# Reading an Interface Change by Change: A Minibinder Against a DUF4242 Protein

The target is a DUF4242 domain-containing protein from Pseudoxanthomonas winnipegensis.

Target sequence: MLLRRVTPCKTVRATIRLPRVHATSFEEAIVPKYVIERDIPGAGKLTPAELNGISQQSCSVLHGMGPQIQWLHSYVTDDKIYCVYIAPDEASVREHAAKGGFPANSVAQVRTVIDPTTAEA

Starting binder sequence: SEKERELADLIRGIFLMMRIYLRPLRDLIESGASREKILKTIRIMERSARDEEKAIKKEIEEILQ

Predicted starting complex, target first:
Amino acid sequence: MLLRRVTPCKTVRATIRLPRVHATSFEEAIVPKYVIERDIPGAGKLTPAELNGISQQSCSVLHGMGPQIQWLHSYVTDDKIYCVYIAPDEASVREHAAKGGFPANSVAQVRTVIDPTTAEA
Amino acid sequence: SEKERELADLIRGIFLMMRIYLRPLRDLIESGASREKILKTIRIMERSARDEEKAIKKEIEEILQ
Repeated sequence: MLLRRVTPCKTVRATIRLPRVHATSFEEAIVPKYVIERDIPGAGKLTPAELNGISQQSCSVLHGMGPQIQWLHSYVTDDKIYCVYIAPDEASVREHAAKGGFPANSVAQVRTVIDPTTAEA
Repeated sequence: SEKERELADLIRGIFLMMRIYLRPLRDLIESGASREKILKTIRIMERSARDEEKAIKKEIEEILQ
């Protein structure tokens, strides 16, 4: 019996360019980030096999949607999954959810990221 | 085809989510969770199903175009 390989999600390949390259390349590298809250009762007790199935479903949908939307990672809590995506707009995030059968109870665009270094004014 | 793959993804997603909702519900009942906790869980599942139905209807219309 052969193990079926799942096509892994691909990230957009980074292109290293000199700073004086035209603004179009720079603008294409700046893509909005989203946090999606999903109500999934019992999420924290999902087995590795169940998480694998969810991940494969997400990657299959992403493969069909193209490289403009990327799944970065997700945080699985007791009854929710918080997913972090790069996408051109909220509609793309909701399209991924609809095509995959995933709830998208809240979709929030990241405006800024803070950490301890933010306190160093 | 692309349409067949999109429909397959959609159908697979529906059944996947059904399984991962039903197992936690069964676990709550087996662990002796209160009626109130079980009903709260069911209500969350019902809300999710309603929201997904709206989204899925839109996707089906686009696939069949």

Every structure here, and every statement about binding, is a computational prediction and not a laboratory measurement.

## Round 1: L16->F with M17->W

Would you expect L16->F and M17->W, two neighbouring changes in the binder's helix 1, to help the starting design, our first incumbent, engage the target?

Result: No, the pair is predicted to hinder engagement severely, and the incumbent stays. In the incumbent, the binder's L16 rests against G53, I54 and Q57 of the target, while M17 sits against I40 and F102. With F16 and W17 the model no longer settles on a clear placement for either side chain, so there are no new contacts to read. Both replacements are bulkier, and one inference is that this greasy patch cannot take the added size. The round cannot say which change is responsible.

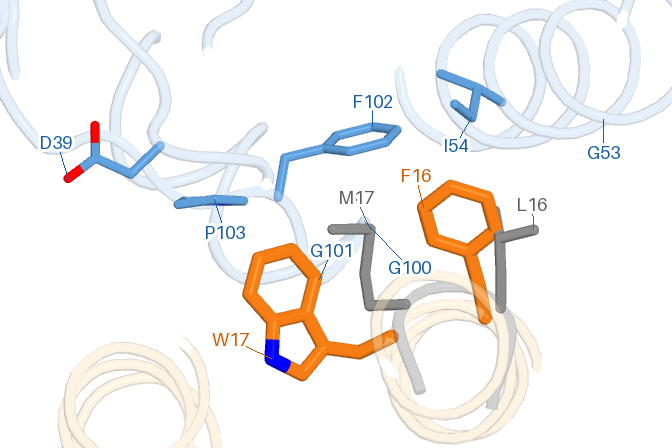
Close-up of L16->F and M17->W, with the old side chains gray, the new ones orange and target residues, including G53, I54 and F102, blue. Dashes in these pictures mark polar contacts in a single prediction; only those that persist from model to model count as bonds in the text.

## Round 2: R19->G with E52->N

Does the binder hold the target better with R19->G in helix 1 and E52->N in helix 2?

Result: Yes, much better by prediction, and both changes carry forward in a new incumbent. The contacts do not explain why. R19 has no steady contact with the target, and neither does G19. E52 lies against the target's G101, and the shorter, uncharged N52 only grazes it. Elsewhere, the binder's Y21 loses its contact with I40, and E59 moves off A98 and away from the like-charged E95. Most of that reads as loss, so the large predicted gain has no visible source, and the two changes cannot be separated.

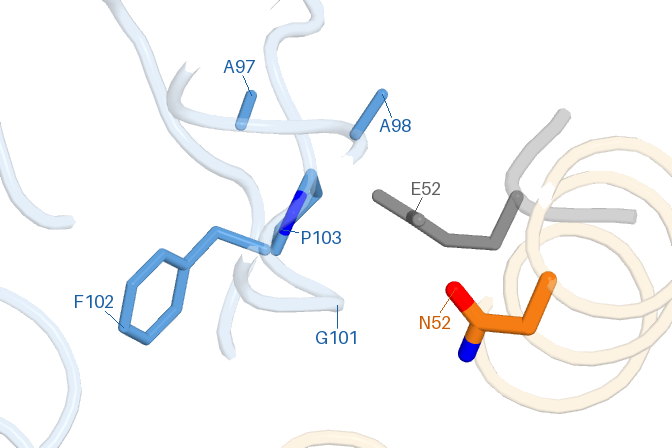
Close-up of E52->N near target residues A98, G101 and F102.

## Round 3: I11->L

Is the I11->L variant, a swap of one greasy residue for another in helix 1, worth pursuing for binding?

Result: No, it is predicted to bind far worse, and the incumbent stays. Neither I11 nor L11 has a steady contact with the target. Contacts even appear elsewhere: the binder's N52 settles against G101, and E59 against K99. The interface therefore does not account for the drop. Since the two side chains differ in shape but not in size, a tentative inference is that position 11 matters to the binder's own packing.

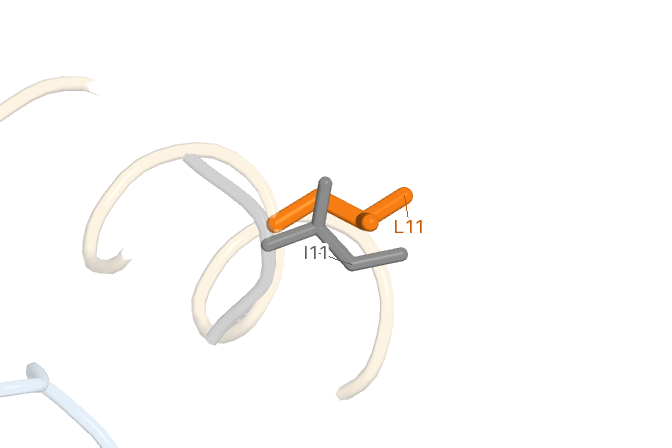
Close-up of I11->L, where no target residue lies close enough to be drawn.

## Round 4: E6->K with R23->K

Does the variant with E6->K and R23->K, both in helix 1, retain less affinity for the target than the incumbent?

Result: Yes, it is predicted to retain far less, so neither change is kept. The binder's E6 forms a salt bridge with the target's K99, and K6 has no steady contact at all. R23 pairs with E50 and also hydrogen-bonds to the backbone of K45; K23 keeps the first interaction and loses the second. A few contacts elsewhere grow, without rescuing the prediction. The likeliest reason is charge, since K6 brings a positive group towards a positive K99, but the changes came together and R23->K may share the blame.

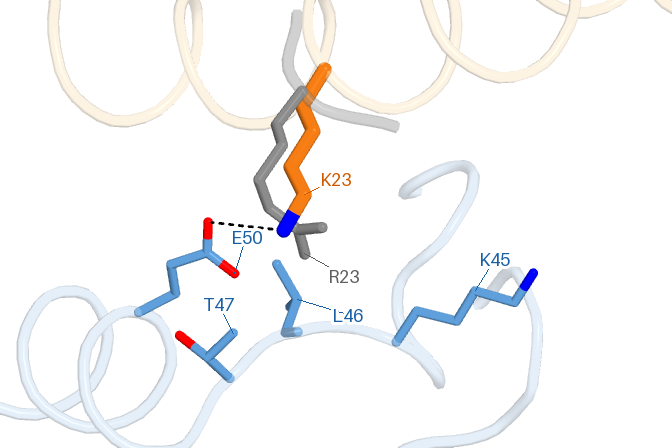
Close-up of R23->K near target residues K45 and E50.

## Round 5: A55->D with E59->Q

Does the variant with A55->D and E59->Q, both in helix 2, bind the target less well than the incumbent?

Result: Yes, less well by prediction, and the incumbent stays. A55 only brushes the target's A98, and D55 does the same. E59 has a faint contact with K99, whereas Q59 rests firmly on K99 and its side chain hydrogen-bonds to the backbone of A98. The binder's L10, over in helix 1, loses its contact with K99. On balance the local contacts improve while the prediction worsens, so they do not explain the result. An added hydrogen bond is no guarantee of a better binder.

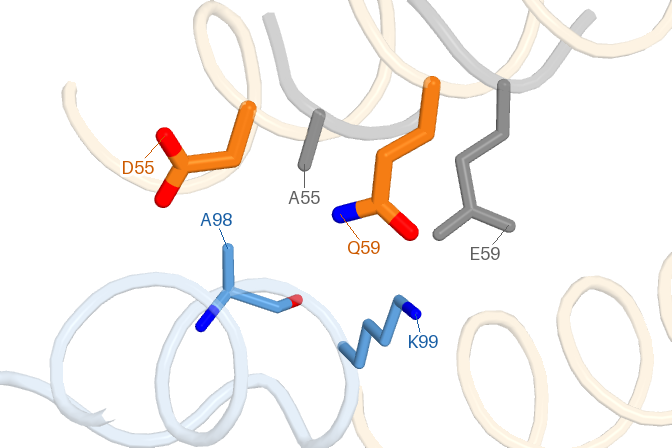
Close-up of A55->D and E59->Q near target residues A98 and K99.

## Round 6: N52->K

Would you expect N52->K, at a helix 2 position already altered once, to help this binder engage the target?

Result: No, it is expected to hinder engagement badly, and N52 stays. N52 lightly touches the target's G101. For K52 the model finds no dependable placement, so its contacts cannot be read. An inference from charge is that a positive side chain is unwelcome in a neighbourhood that already includes the target's K99.

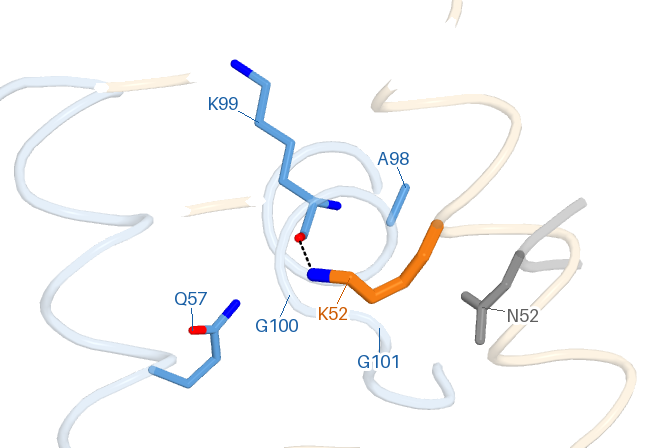
Close-up of N52->K near target residues K99, G100 and G101.

## Round 7: E6->Y with Y21->M

Does the binder hold the target better with E6->Y and Y21->M, both in helix 1?

Result: No, much worse by prediction, and the incumbent stays. E6 gives up its salt bridge with the target's K99. In exchange, Y6 hydrogen-bonds to the backbone of G64 and lies against G64, M65 and K99. Y21 sits on P41, while M21 makes only faint contact with D39, P41 and P103. One inference is that an uncharged ring at position 6 does not replace the lost charge pairing, although this round alone cannot clear Y21->M.

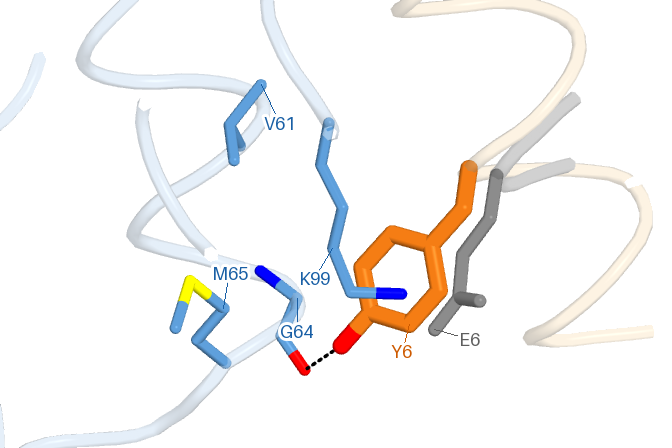
Close-up of E6->Y near target residues G64, M65 and K99.

## Round 8: L10->E

Is the L10->E variant, which puts an acid in place of a greasy residue in helix 1, worth pursuing for binding?

Result: No, it is predicted to bind far worse, and L10 stays. L10 rests on the target's K99, and so does E10. An acid beside a lysine sounds promising, yet no salt bridge appears in the model. The inference is that this spot favours a greasy side chain over a charged one, even with an opposite charge close by.

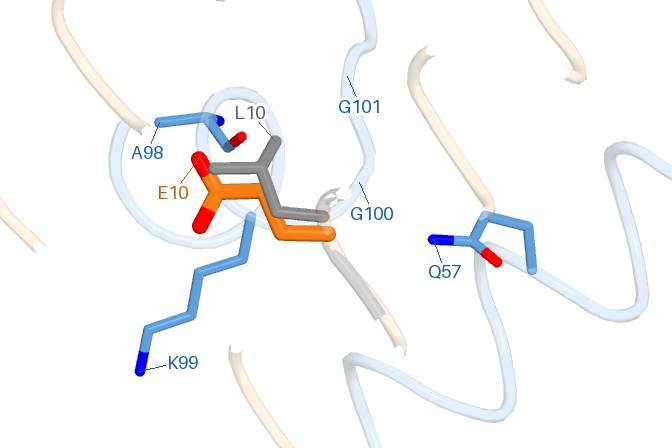
Close-up of L10->E near target residues A98, K99 and G100.

## Round 9: D9->I

Does the D9->I variant, also in helix 1, retain less affinity for the target than the incumbent?

Result: No, it is predicted to hold more, and I9 joins the incumbent. D9 hydrogen-bonds to the target's S60 and packs against V61, while its backbone bonds to Q57. I9 keeps that backbone bond and rests on S60, but gives up the side-chain bond and the V61 contact. Nearby, the binder's R5 gains a hydrogen bond to the backbone of S60. A reasonable inference is that a greasy side chain is more at ease here than a charged one with no opposite charge to pair with.

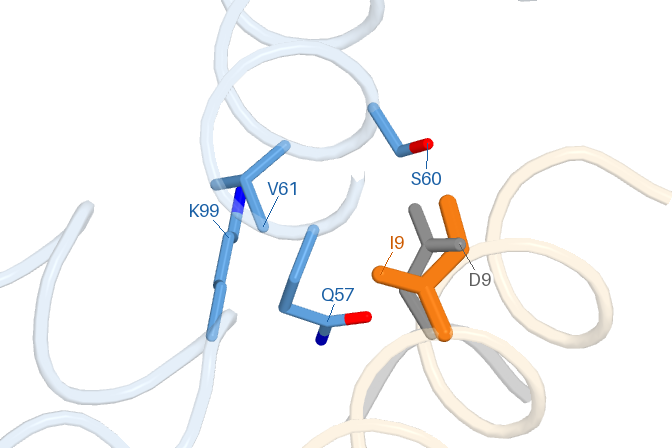
Close-up of D9->I near target residues Q57, S60 and V61.

## Round 10: R5->N

Does the R5->N variant, near the start of helix 1, bind the target less well than the incumbent?

Result: Yes, less well by prediction, so R5 stays. R5 hydrogen-bonds to the backbone of the target's S60, and N5 has no steady contact, perhaps because its side chain is shorter. Other contacts shift too. The binder's E6 and L10 both lose K99, and M17 loses I40, while I20 and R23 gain contact with E50 and Y21 regains I40. With so much moving, the lost R5 bond cannot be held solely responsible.

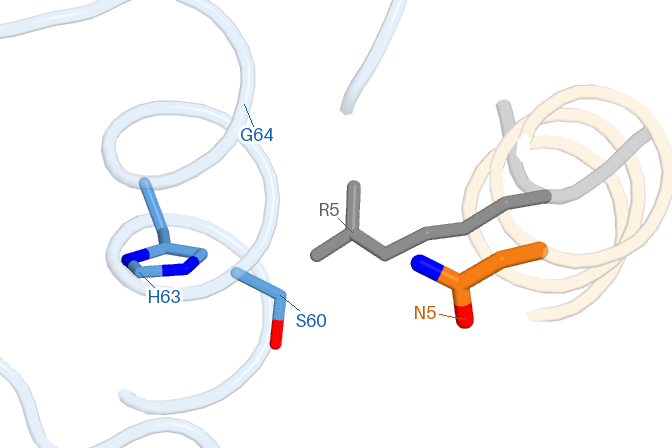
Close-up of R5->N near target residues S60, H63 and G64.

## Round 11: L10->D with R12->E

Would you expect L10->D and R12->E, both in helix 1, to help this binder engage the target?

Result: No, the pair is expected to hinder engagement strongly, and the incumbent stays. L10 rests on the target's K99; D10 does too, and adds a salt bridge with it. R12 hydrogen-bonds to Q57 and S60, whereas E12 only grazes Q57. R5 also loses its bond to S60. The inference from Round 8 still fits: an acid at position 10 looks costly, here even with a salt bridge formed. The share owed to R12->E stays unknown.

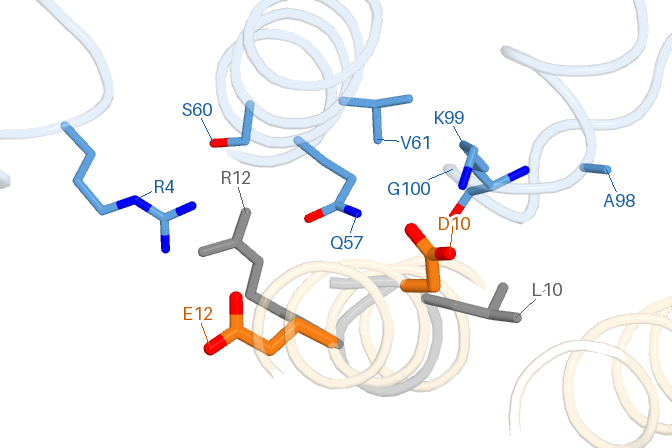
Close-up of L10->D and R12->E near target residues Q57, S60 and K99.

## Round 12: R12->Y

Does the binder hold the target better with R12->Y in helix 1?

Result: No, about the same by prediction, so the incumbent stands. R12 makes hydrogen bonds to the target's Q57 and S60, and Y12 merely brushes Q57. Losing both bonds at no predicted cost suggests they contribute little, or that the tyrosine ring makes up for them in a way the contacts do not show.

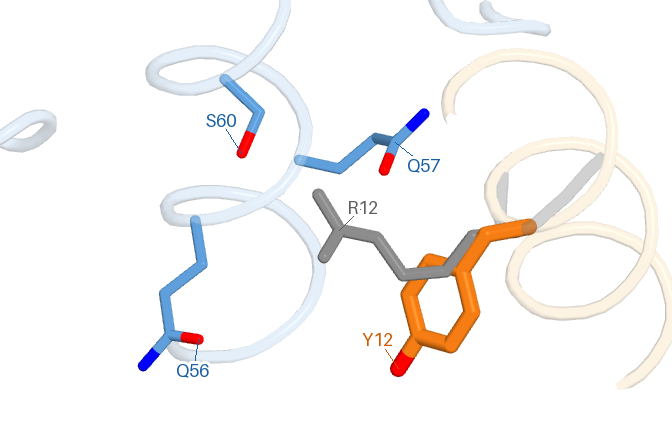
Close-up of R12->Y near target residues Q56, Q57 and S60.

## Round 13: Y21->M

Is the Y21->M variant, last seen in Round 7 and now on its own, worth pursuing for binding?

Result: Not for binding; the prediction is essentially unchanged, and Y21 stays. Both Y21 and M21 rest on the target's P41, though the binder's R23 loses its bond to the backbone of K45. The inference is that either large, mostly greasy side chain can cover the proline. This also points to E6->Y as the likelier source of trouble in Round 7, with the caution that the incumbent has changed since.

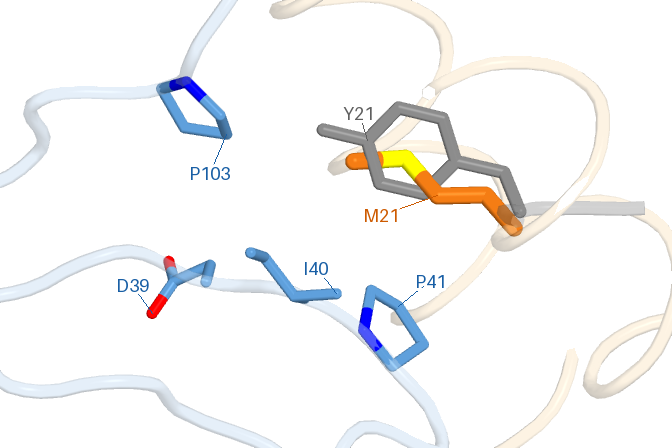
Close-up of Y21->M near target residues D39, I40 and P41.

## Round 14: I9->V

Does the I9->V variant, a trim of the helix 1 side chain introduced in Round 9, retain less affinity for the target than the incumbent?

Result: No, it is predicted to retain about the same, and I9 stays. V9 keeps both the backbone bond to the target's Q57 and the contact with S60. R5 loses its bond to the backbone of S60, so that bond is not decisive by itself. Isoleucine and valine are both greasy and similar in shape, which plausibly makes them interchangeable here.

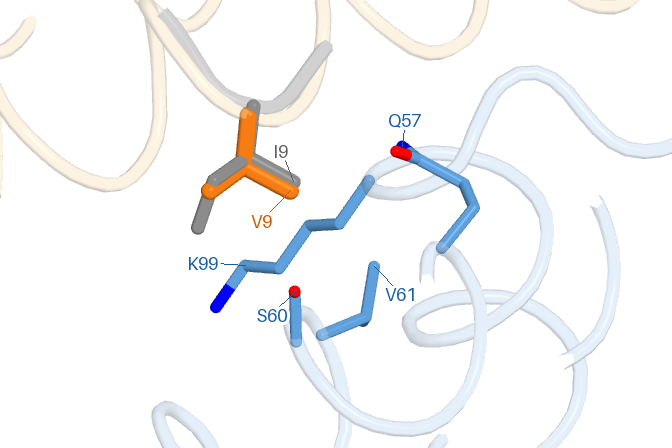
Close-up of I9->V near target residues Q57, S60 and V61.

## Round 15: E6->Y with I44->G

Does the variant with E6->Y in helix 1 and I44->G in helix 2 bind the target less well than the incumbent?

Result: Yes, far less well by prediction, and neither change is kept. E6 again trades its salt bridge with the target's K99 for a bond to the backbone of G64 and contact with G64 and K99. I44 lies against D39 and P41, and G44 touches nothing steadily. Glycine has no side chain to cover the proline, which may add to the loss, but the two changes cannot be told apart.

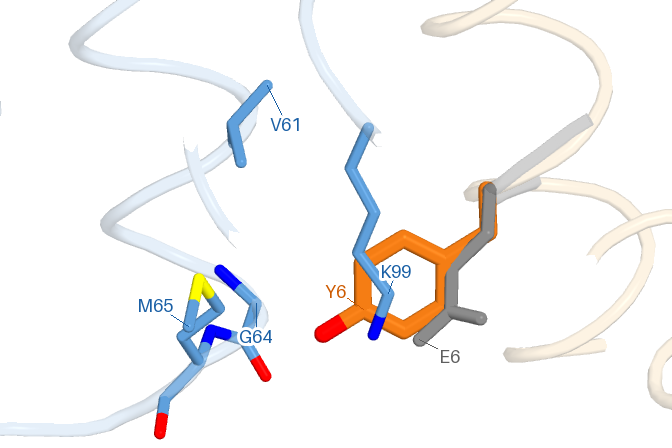
Close-up of E6->Y near target residues G64, M65 and K99.

## Round 16: P24->E

Would you expect P24->E, in helix 1, to help this binder engage the target?

Result: Yes, it should help, and E24 enters a new incumbent. P24 rests on the target's P41. E24 keeps that contact, adds G42 and forms a salt bridge with K45, though it also comes near the like-charged D79. Y21 regains I40, while L16 loses Q57 and R23 loses its bond to the backbone of K45. The inference is that the new charge pairing outweighs these costs.

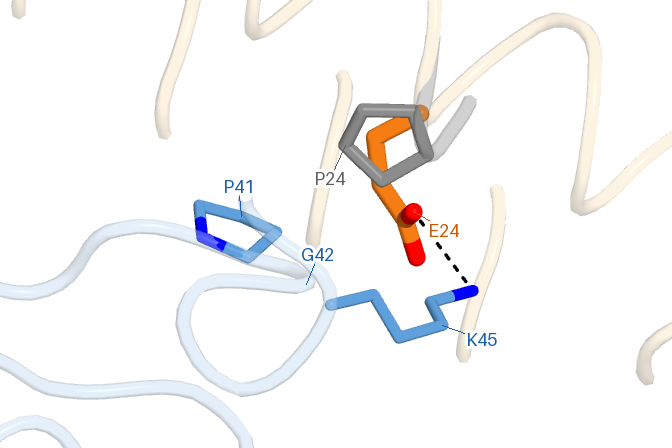
Close-up of P24->E near target residues P41, G42 and K45.

## Round 17: L16->F

Does the binder hold the target better with L16->F, half of the Round 1 pair, now tried alone?

Result: No, about the same by prediction, so L16 stays. L16 rests on the target's G53 and I54, and F16 does likewise while also reaching E50. Apparently this patch has room for the larger ring. That shifts suspicion for Round 1 towards M17->W, although the incumbent was different then.

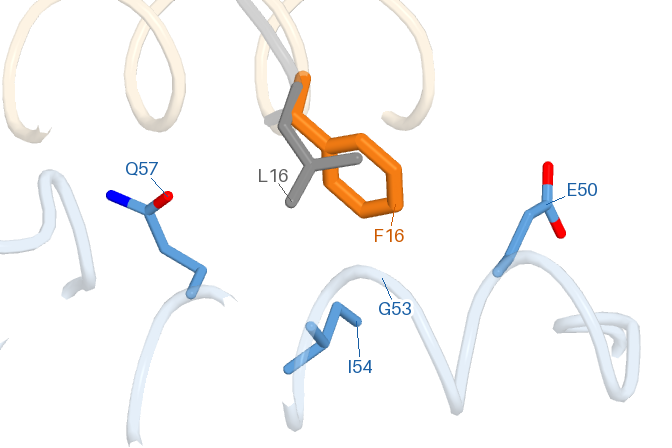
Close-up of L16->F near target residues E50, G53 and I54.

## The overall best

The best design is the Round 16 incumbent, which carries D9->I, R19->G, P24->E and E52->N. It is predicted to bind far better than the starting design.

Final binder sequence: SEKERELAILIRGIFLMMGIYLRELRDLIESGASREKILKTIRIMERSARDNEKAIKKEIEEILQ

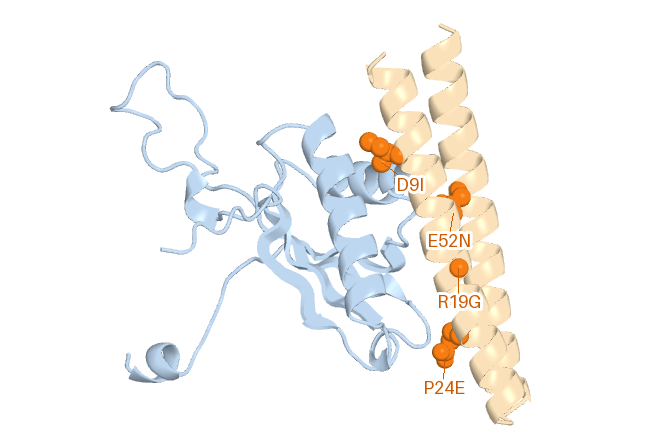
The whole final complex, with the target pale blue, the binder pale orange and the side chains that differ from the start shown as orange spheres.

## What this target wants from a binder

The predictions favor a helix 1 that carries most of the interface, with helix 2 in support. Its greasy positions meet a shallow surface formed by the target's I40, P41, G53, I54 and F102. Position 16 accepts leucine or phenylalanine, and position 21 accepts tyrosine or methionine. Methionine at 17 is best left alone, since tryptophan there is suspect but was never tested by itself. Position 9 prefers isoleucine or valine to aspartate, and position 10 wants leucine, with acids there to be avoided.

Charge appears to pay where it meets an opposite partner at a tolerant position. Glutamate at 24 pairs with K45, and arginine at 23 pairs with E50. Glutamate at 6 pairs with K99, and every variant that replaced it fared far worse, though always alongside another change. Arginine at 5 is favored over asparagine, while arginine at 12 can give way to tyrosine.

In helix 2, the predictions favor keeping isoleucine at 44 against P41, with the doubt that its loss was only tested in a pair. They also favor asparagine at 52 and warn against lysine there. Finally, position 11 is a reminder that a residue touching nothing on the target can still matter: keep its isoleucine.